Designing a minibinder against a lactose-specific EIIA component

The target is the lactose-specific EIIA component of a sugar phosphotransferase system from Erysipelotrichaceae, possibly a single domain of it. The site is mostly helical. It runs from H47 through Q50, I54 and E57, around a loop carrying Y65, and along a helix bearing Q73, M77 and I80.

Target sequence: MLAFSMIAYSGEAADYYMQALHARNENNNSKIEELLKKGDESLHKAHTQQMDLIVKEANADDVPYSLVMVHAQDHLMNAIIIKNLVVELLHVYEYVDKTNHHD

Starting binder, 76 residues: GERERREAEAGGRVYLVLNVLASAPYEDDPGRALELAKKAFNRFLNSDDEILSAMARRYLPVYELLYNRAVEKVNQ

Here is the predicted structure of the unmutated complex.
């Protein structure tokens, strides 16, 4: 079902982004970059599914309505928010690292 | 009832457009997302389904706000 797939990809993206943030504690930059990339790949899959729906609406094709599909879009928005927060937190950690090395 | 179900469906269709506008700055092709959302919303405004067109008119100010914000973010 499209809605469940969107929920799964969104959750997968959020998990990868959180893993990237946790990997900061290991100071392993290549692992952080790999996890962010995997998060982006999963997020892209969920975005693509939403874009397929908007294409149908734009072209007057039938779009199946369901409460589960509305809920799935909320999961996508949550994953986007988590990505943005994780990216900003990683910038803060990078700043803290530079400050500690320049004191 | 039937009218309440049709209103929920119309609301869900409008909600899709608003969500696409909110996520557009984070898309690989933000311009395409904005154009598709605009085309879909204009279709709702012009729909022969009075429940759908009324729902679109109800949320037109929210649509315009989100569209303008998305355009601004894309241009940054």
């Amino acid at each position: 079902m499209l809605a469940f797939s969107m929920i799964a990809y969104s959750g997968e993206a959020a998990d990868y982004y959180m893993q990237a943030l946790h990997a900061r504690n290991e100071n392993n930059n290549s692992k952080i970059e790999e996890l962010l990339k995997k998060g982006d790949e999963s997020l892209h899959k969920a975005h693509t599914q939403q874009m397929d729906l908007i294409v149908k609406e734009a072209n007057a094709d039938d779009v199946p309505y369901s409460l589960v599909m509305v809920h799935a879009q909320d999961h996508l928005m949550n994953a986007i928010i988590i990505k943005n927060l994780v990216v900003e937190l990683l910038h803060v950690y990078e700043y803290v690292d530079k400050t500690n090395h320049h004191d | 009832g039937e009218r309440e179900r049709r209103e929920a469906e119309a609301g869900g269709r409008v909600y899709l457009v608003l969500n696409v506008l909110a996520s557009a700055p984070y898309e690989d092709d933000p311009g395409r997302a904005l154009e598709l959302a605009k085309k879909a919303f204009n279709r709702f405004l012009n729909s022969d389904d009075e429940i759908l067109s009324a729902m679109a008119r109800r949320y037109l100010p929210v649509y315009e706000l989100l569209y303008n914000r998305a355009v601004e973010k894309v241009n940054q």

The binder meets this site with its first two helices and the loop between them. All structures and outcomes here are model predictions, untested by experiment. Mutations are always in the binder, and each candidate is compared with the baseline, the best design so far.

With G12→R and A40→D, predicted affinity decreases. G12 originally grazes the target's Y65 and V70, and A40 rests against its E57 and A58. The mutant has no reliable pose, so repulsion between D40 and the target's E57 is only a guess.

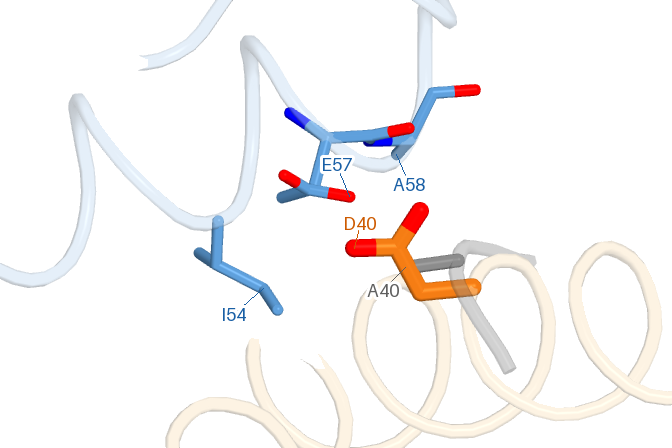
A40→D beside the target's I54, E57 and A58, with the old side chain gray, the new one orange and target residues blue. Throughout, dashed lines are the polar contacts of just the one model drawn; some don't hold up in repeat predictions, and the text doesn't count them.

A22→E with E27→M makes predicted binding stronger, and this becomes the baseline. E22 packs against the target's M77, which alanine hardly reached. M27 keeps the contact with the target's H47 and adds M51, plausibly a good partner for a flexible nonpolar chain. Either mutation could be responsible.

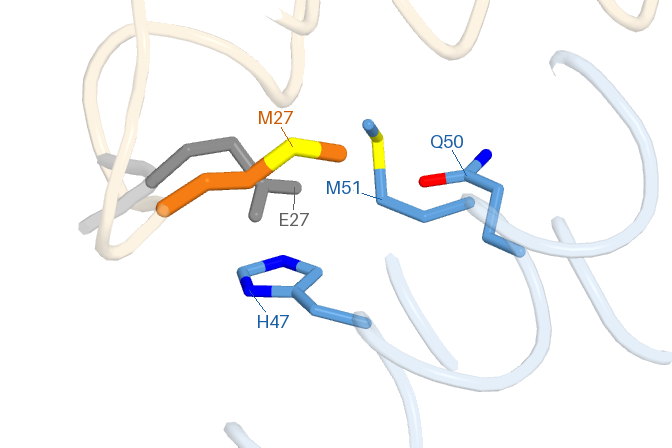
E27→M with the target's H47, Q50 and M51.

The candidate carrying M27→E, L36→V and A37→G is far less likely to bind, by the model. E27 hydrogen-bonds to the target's H47 but loses M51, while V36 trades the target's A58 for M51. Position 37 still only brushes the target, though glycine may destabilize the second helix.

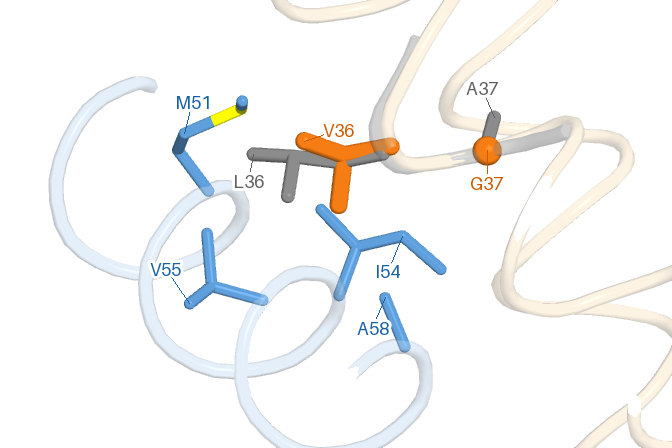
L36→V and A37→G near the target's M51, I54, V55 and A58.

M27→P plus A33→V gives weaker predicted binding. Proline touches the target's H44 and H47 but gives up M51, which position 33 contacts either way. The binder's Y26 also leaves the target's I80, perhaps because proline reshapes the loop.

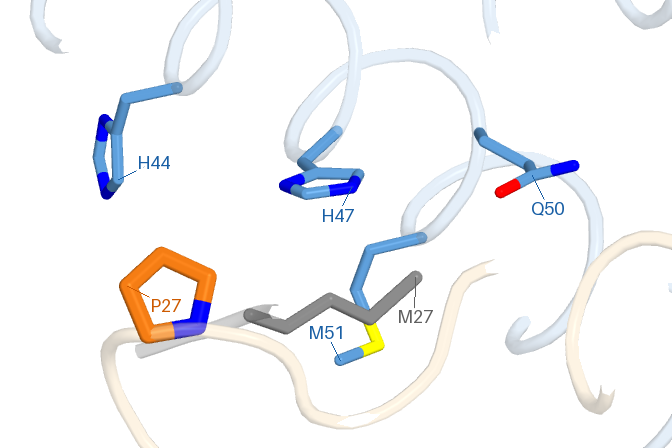
M27→P with the target's H44, H47, Q50 and M51.

For V17→F and F44→Y, predicted affinity decreases sharply. F17 reaches the target's I54 and E57, where valine only skimmed I54, and Y44 adds a hydrogen bond to E57. However, the binder's L16 loses I54 and its R13 stops packing on E57, suggesting that added bulk displaces existing contacts.

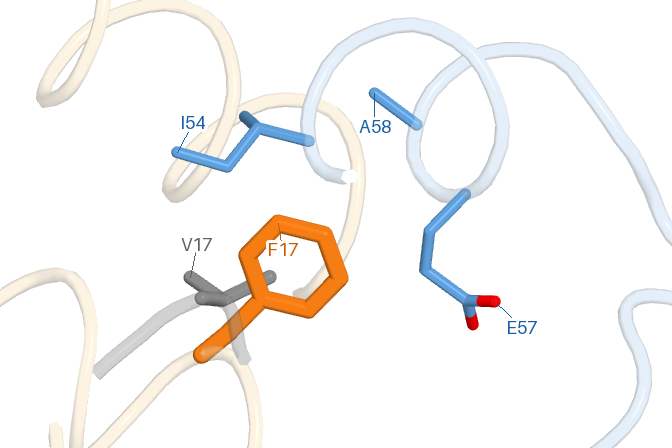
V17→F beside the target's I54, E57 and A58.

Predicted binding is much weaker with R13→L and A37→I, and no dependable pose emerges. Leucine cannot replace the salt bridge from R13 to the target's E57. Isoleucine may also be too bulky where A37 sits close to the target's I54.

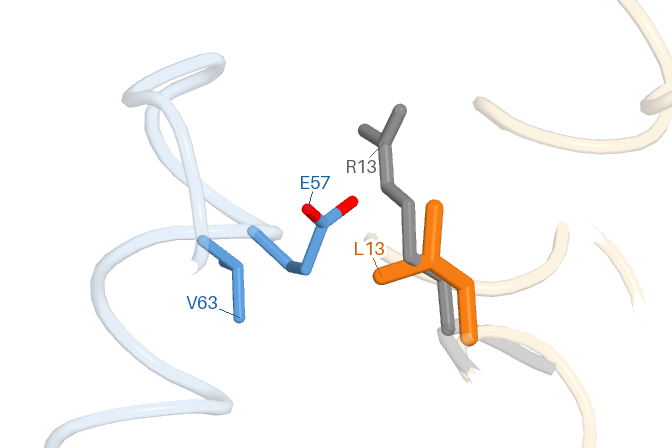
R13→L near the target's E57 and V63.

E9→Q with F44→D lowers predicted affinity. Q9 keeps the target's Y65, hydrogen-bonds to its backbone and adds P64. D44, though, loses the packing that phenylalanine had on the target's E57, and the binder's R43 loses its hydrogen bond there. Another acid near E57 may be unwelcome.

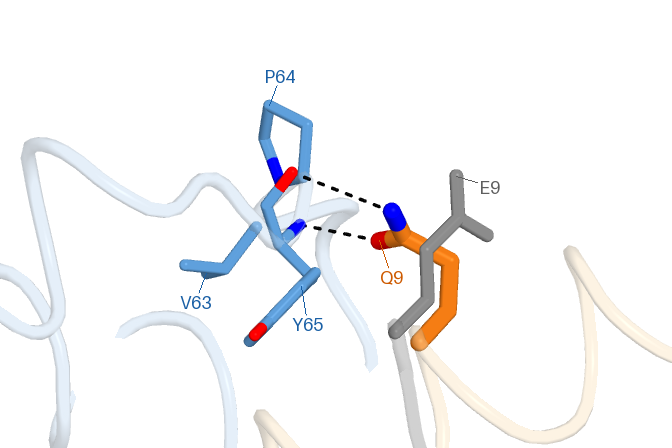
E9→Q with the target's V63, P64 and Y65.

A8→L, V20→R and S23→T together leave the binder far less likely to bind, by the model. A8 and S23 make only glancing contacts in the baseline, whereas V20 packs on the target's Q50 and I54. The mutant cannot be placed confidently, but a long, charged arginine would plausibly fit that spot poorly.

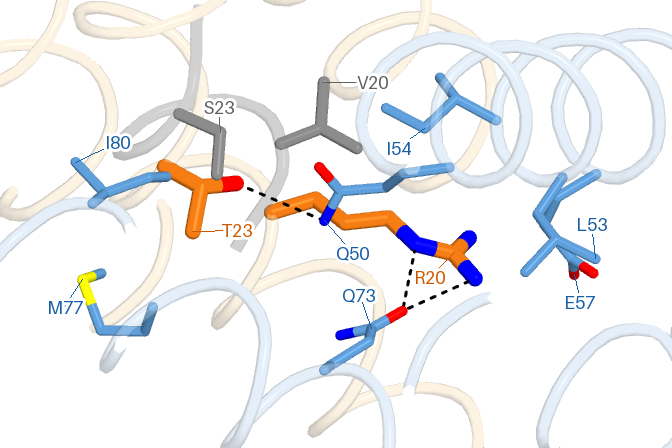
V20→R and S23→T among the target's Q50, L53, I54, E57, Q73, M77 and I80.

With V20→M and Y26→N, predicted binding is weaker. M20 keeps valine's partners, but N26 barely reaches the target's I80, on which the tyrosine ring rested. The binder's N19 also loses its hydrogen bond to the target's Q50.

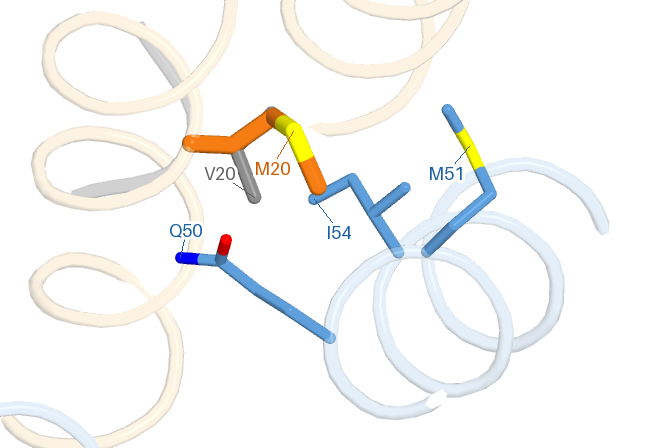
V20→M with the target's Q50, M51 and I54.

L16→Q and Y26→R bring a large decrease in predicted affinity. Leucine lies on the target's L53 and I54, while glutamine keeps L53 and exchanges I54 for Q73. R26 still touches the target's I80. Both mutations put polar groups against nonpolar surface, a likely cost.

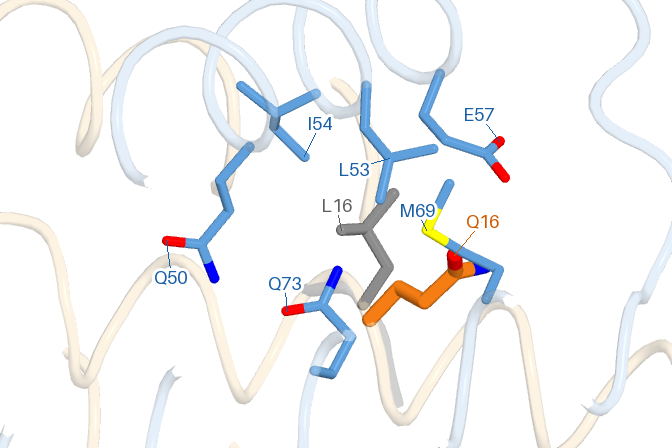
L16→Q among the target's Q50, L53, I54, E57, M69 and Q73.

Y15→T with V20→Q makes predicted binding much weaker. Threonine largely loses tyrosine's packing on the target's V70 and Q73, along with its hydrogen bond to D74. Q20 hydrogen-bonds to the target's Q50, but brings an amide against the nonpolar I54, which the binder's L16 no longer covers.

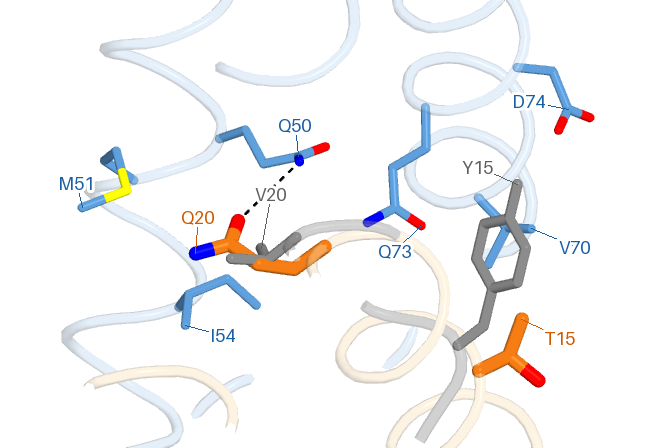
V20→Q and Y15→T with the target's Q50, M51, I54, V70, Q73 and D74.

After A8→L, E9→R and E22→R, predicted affinity is essentially unchanged, and the baseline stays. L8 packs on the target's Y65, while R9 leaves Y65 for a salt bridge with D62 and a backbone hydrogen bond to V63. Losses elsewhere may offset these gains. R22 touches the target's M77 as glutamate did, suggesting charge matters little there.

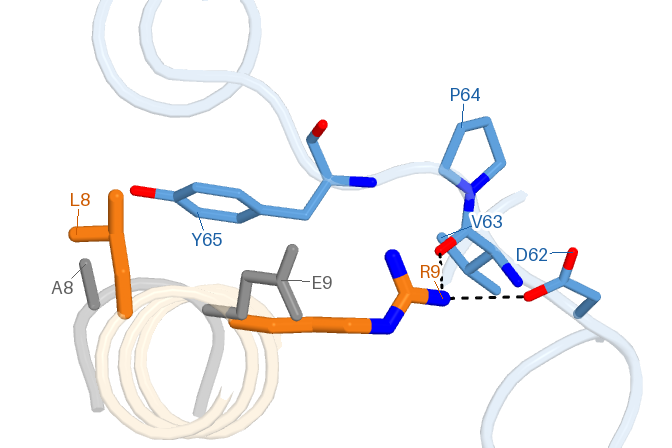
E9→R and A8→L along the target's D62, V63, P64 and Y65.

G12→L, Y15→A and S23→T make the design more likely to bind, by the model, and all are carried forward. L12 packs on the target's Y65 and S66, apparently filling space that glycine left empty. T23 turns serine's faint contacts into a hydrogen bond with the target's Q50 and packing on L76 and I80. A15 gives up nearly all of tyrosine's contacts, so that ring is dispensable in this combination.

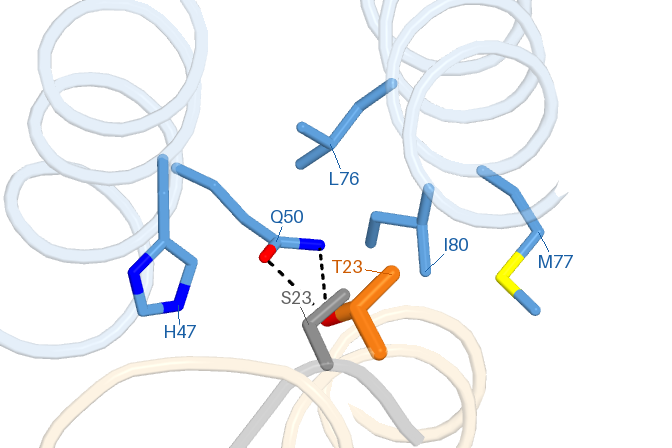
S23→T with the target's H47, Q50, L76, M77 and I80.

Predicted affinity increases with A8→E and A40→V, giving a new baseline. Position 8 has no steady target contact before or after. V40 keeps the target's E57 and A58 and also reaches I54. That extra nonpolar packing is the likelier explanation, although valine is not tried alone.

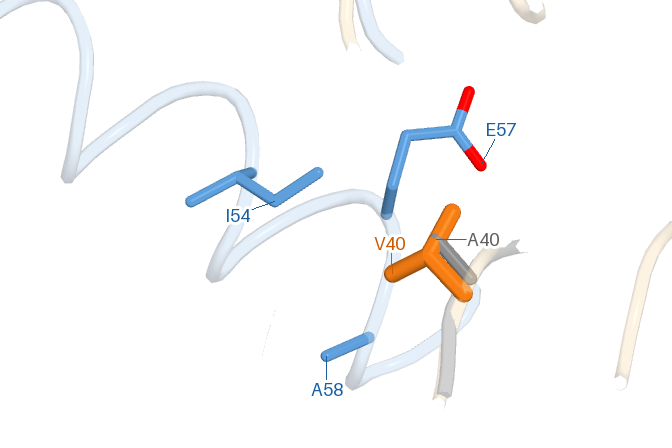
A40→V against the target's I54, E57 and A58.

For R13→K, A37→R and V40→T, predicted binding is far weaker, with no trustworthy pose. Lysine keeps the charge but may not reproduce arginine's salt bridge to the target's E57. R37 adds bulk and charge near the target's I54, and T40 puts a hydroxyl where valine packed on it. Their effects cannot be separated.

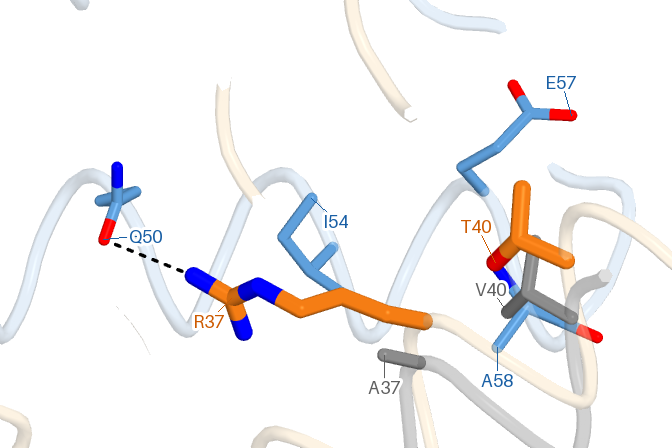
V40→T and A37→R near the target's Q50, I54, E57 and A58.

The combination of M27→N, A33→V and L36→Y is less likely to bind, by the model. In this baseline M27 spans the target's L43, H47 and I80, and asparagine retains only H47. V33 stays on the target's M51, and Y36 spreads from I54 onto M51, V55 and A58, which apparently does not compensate.

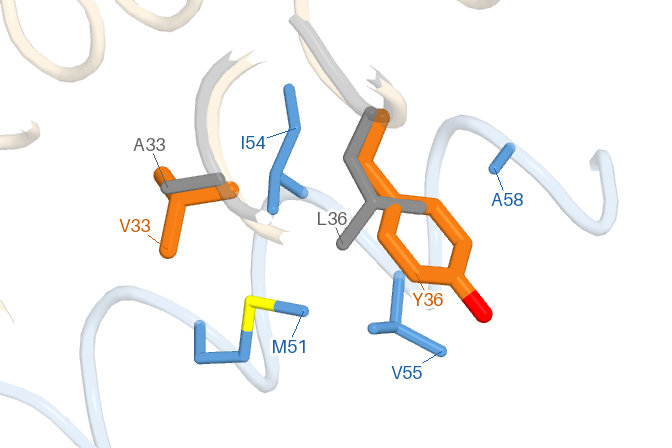
L36→Y and A33→V with the target's M51, I54, V55 and A58.

L12→K plus M27→Y decreases predicted affinity. K12 keeps the target's Y65 and swaps S66 for V70, bringing charge to a largely nonpolar spot. Y27 hydrogen-bonds to the target's Q50 and the backbone of H47 and M51, but abandons L43 and I80, possibly a poor trade.

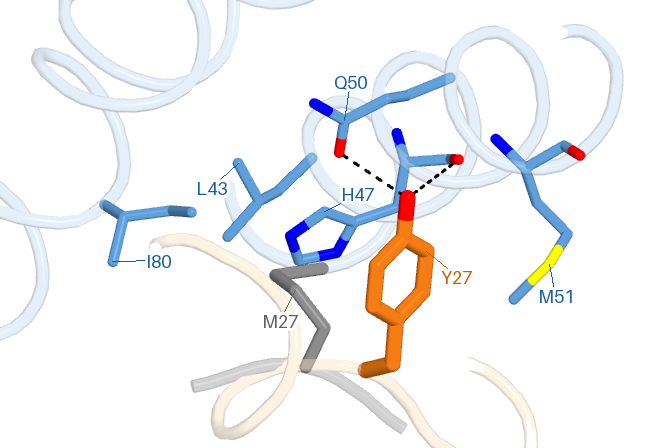
M27→Y among the target's L43, H47, Q50, M51 and I80.

With L12→Q and T23→Y, predicted binding is much weaker. Q12 touches the target's Y65 and V70 with a more polar chain than leucine. Y23 adds the target's M77 and a backbone hydrogen bond to Q73, but loses threonine's bond to Q50. The ring may crowd its neighbors, since the binder's Y26 loses M77 and its M27 loses L43 and I80.

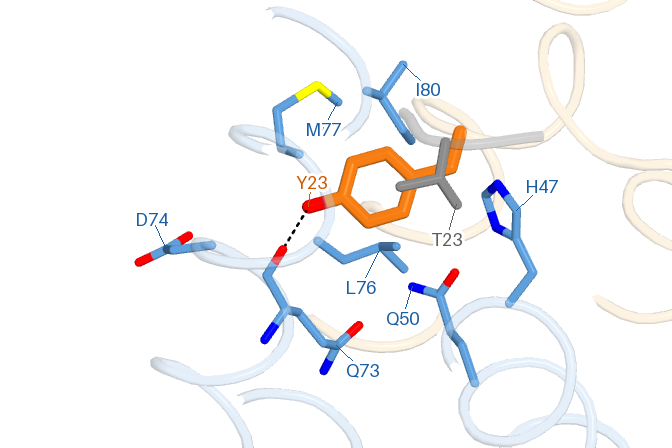
T23→Y among the target's H47, Q50, Q73, D74, L76, M77 and I80.

The best design overall carries A8→E, G12→L, Y15→A, A22→E, S23→T, E27→M and A40→V. Its modelled interface is confident, and its predicted binding is far stronger than the starting binder's.

Final sequence: GERERREEEAGLRVALVLNVLETAPYMDDPGRALELAKKVFNRFLNSDDEILSAMARRYLPVYELLYNRAVEKVNQ

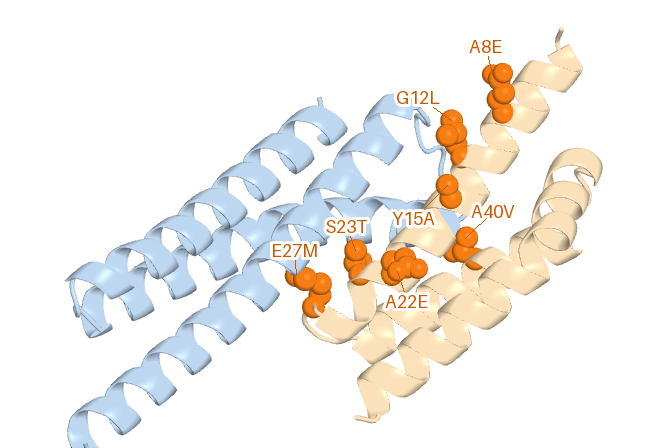
The final complex, with the target pale blue, the binder pale orange and side chains that differ from the start shown as orange spheres.

Because the mutations come in groups, preferences at single positions remain inferences. The predictions favor nonpolar side chains of modest size around the target's I54, supplied by the binder's L16, V20, L36 and V40. Toward one end of the site they favor leucine at 12 against the target's Y65. Toward the other, they favor tyrosine at 26 on the target's M77 and I80, and methionine at 27 across its L43, H47 and I80.

The favored polar contacts pair the binder's R13 with the target's E57, N19 with Q73, and the compact T23 with Q50. The binder's R43 and F44 also hold the E57 region, through backbone hydrogen bonds and ring packing respectively.

The predictions argue against acids at 40 or 44, polar or charged replacements at 12, 16 and 20, large rings at 17 or 23, and replacing R13 or the small, helix-friendly A37. An added hydrogen bond is no guarantee of stronger predicted binding, especially when established nonpolar packing is lost along the way.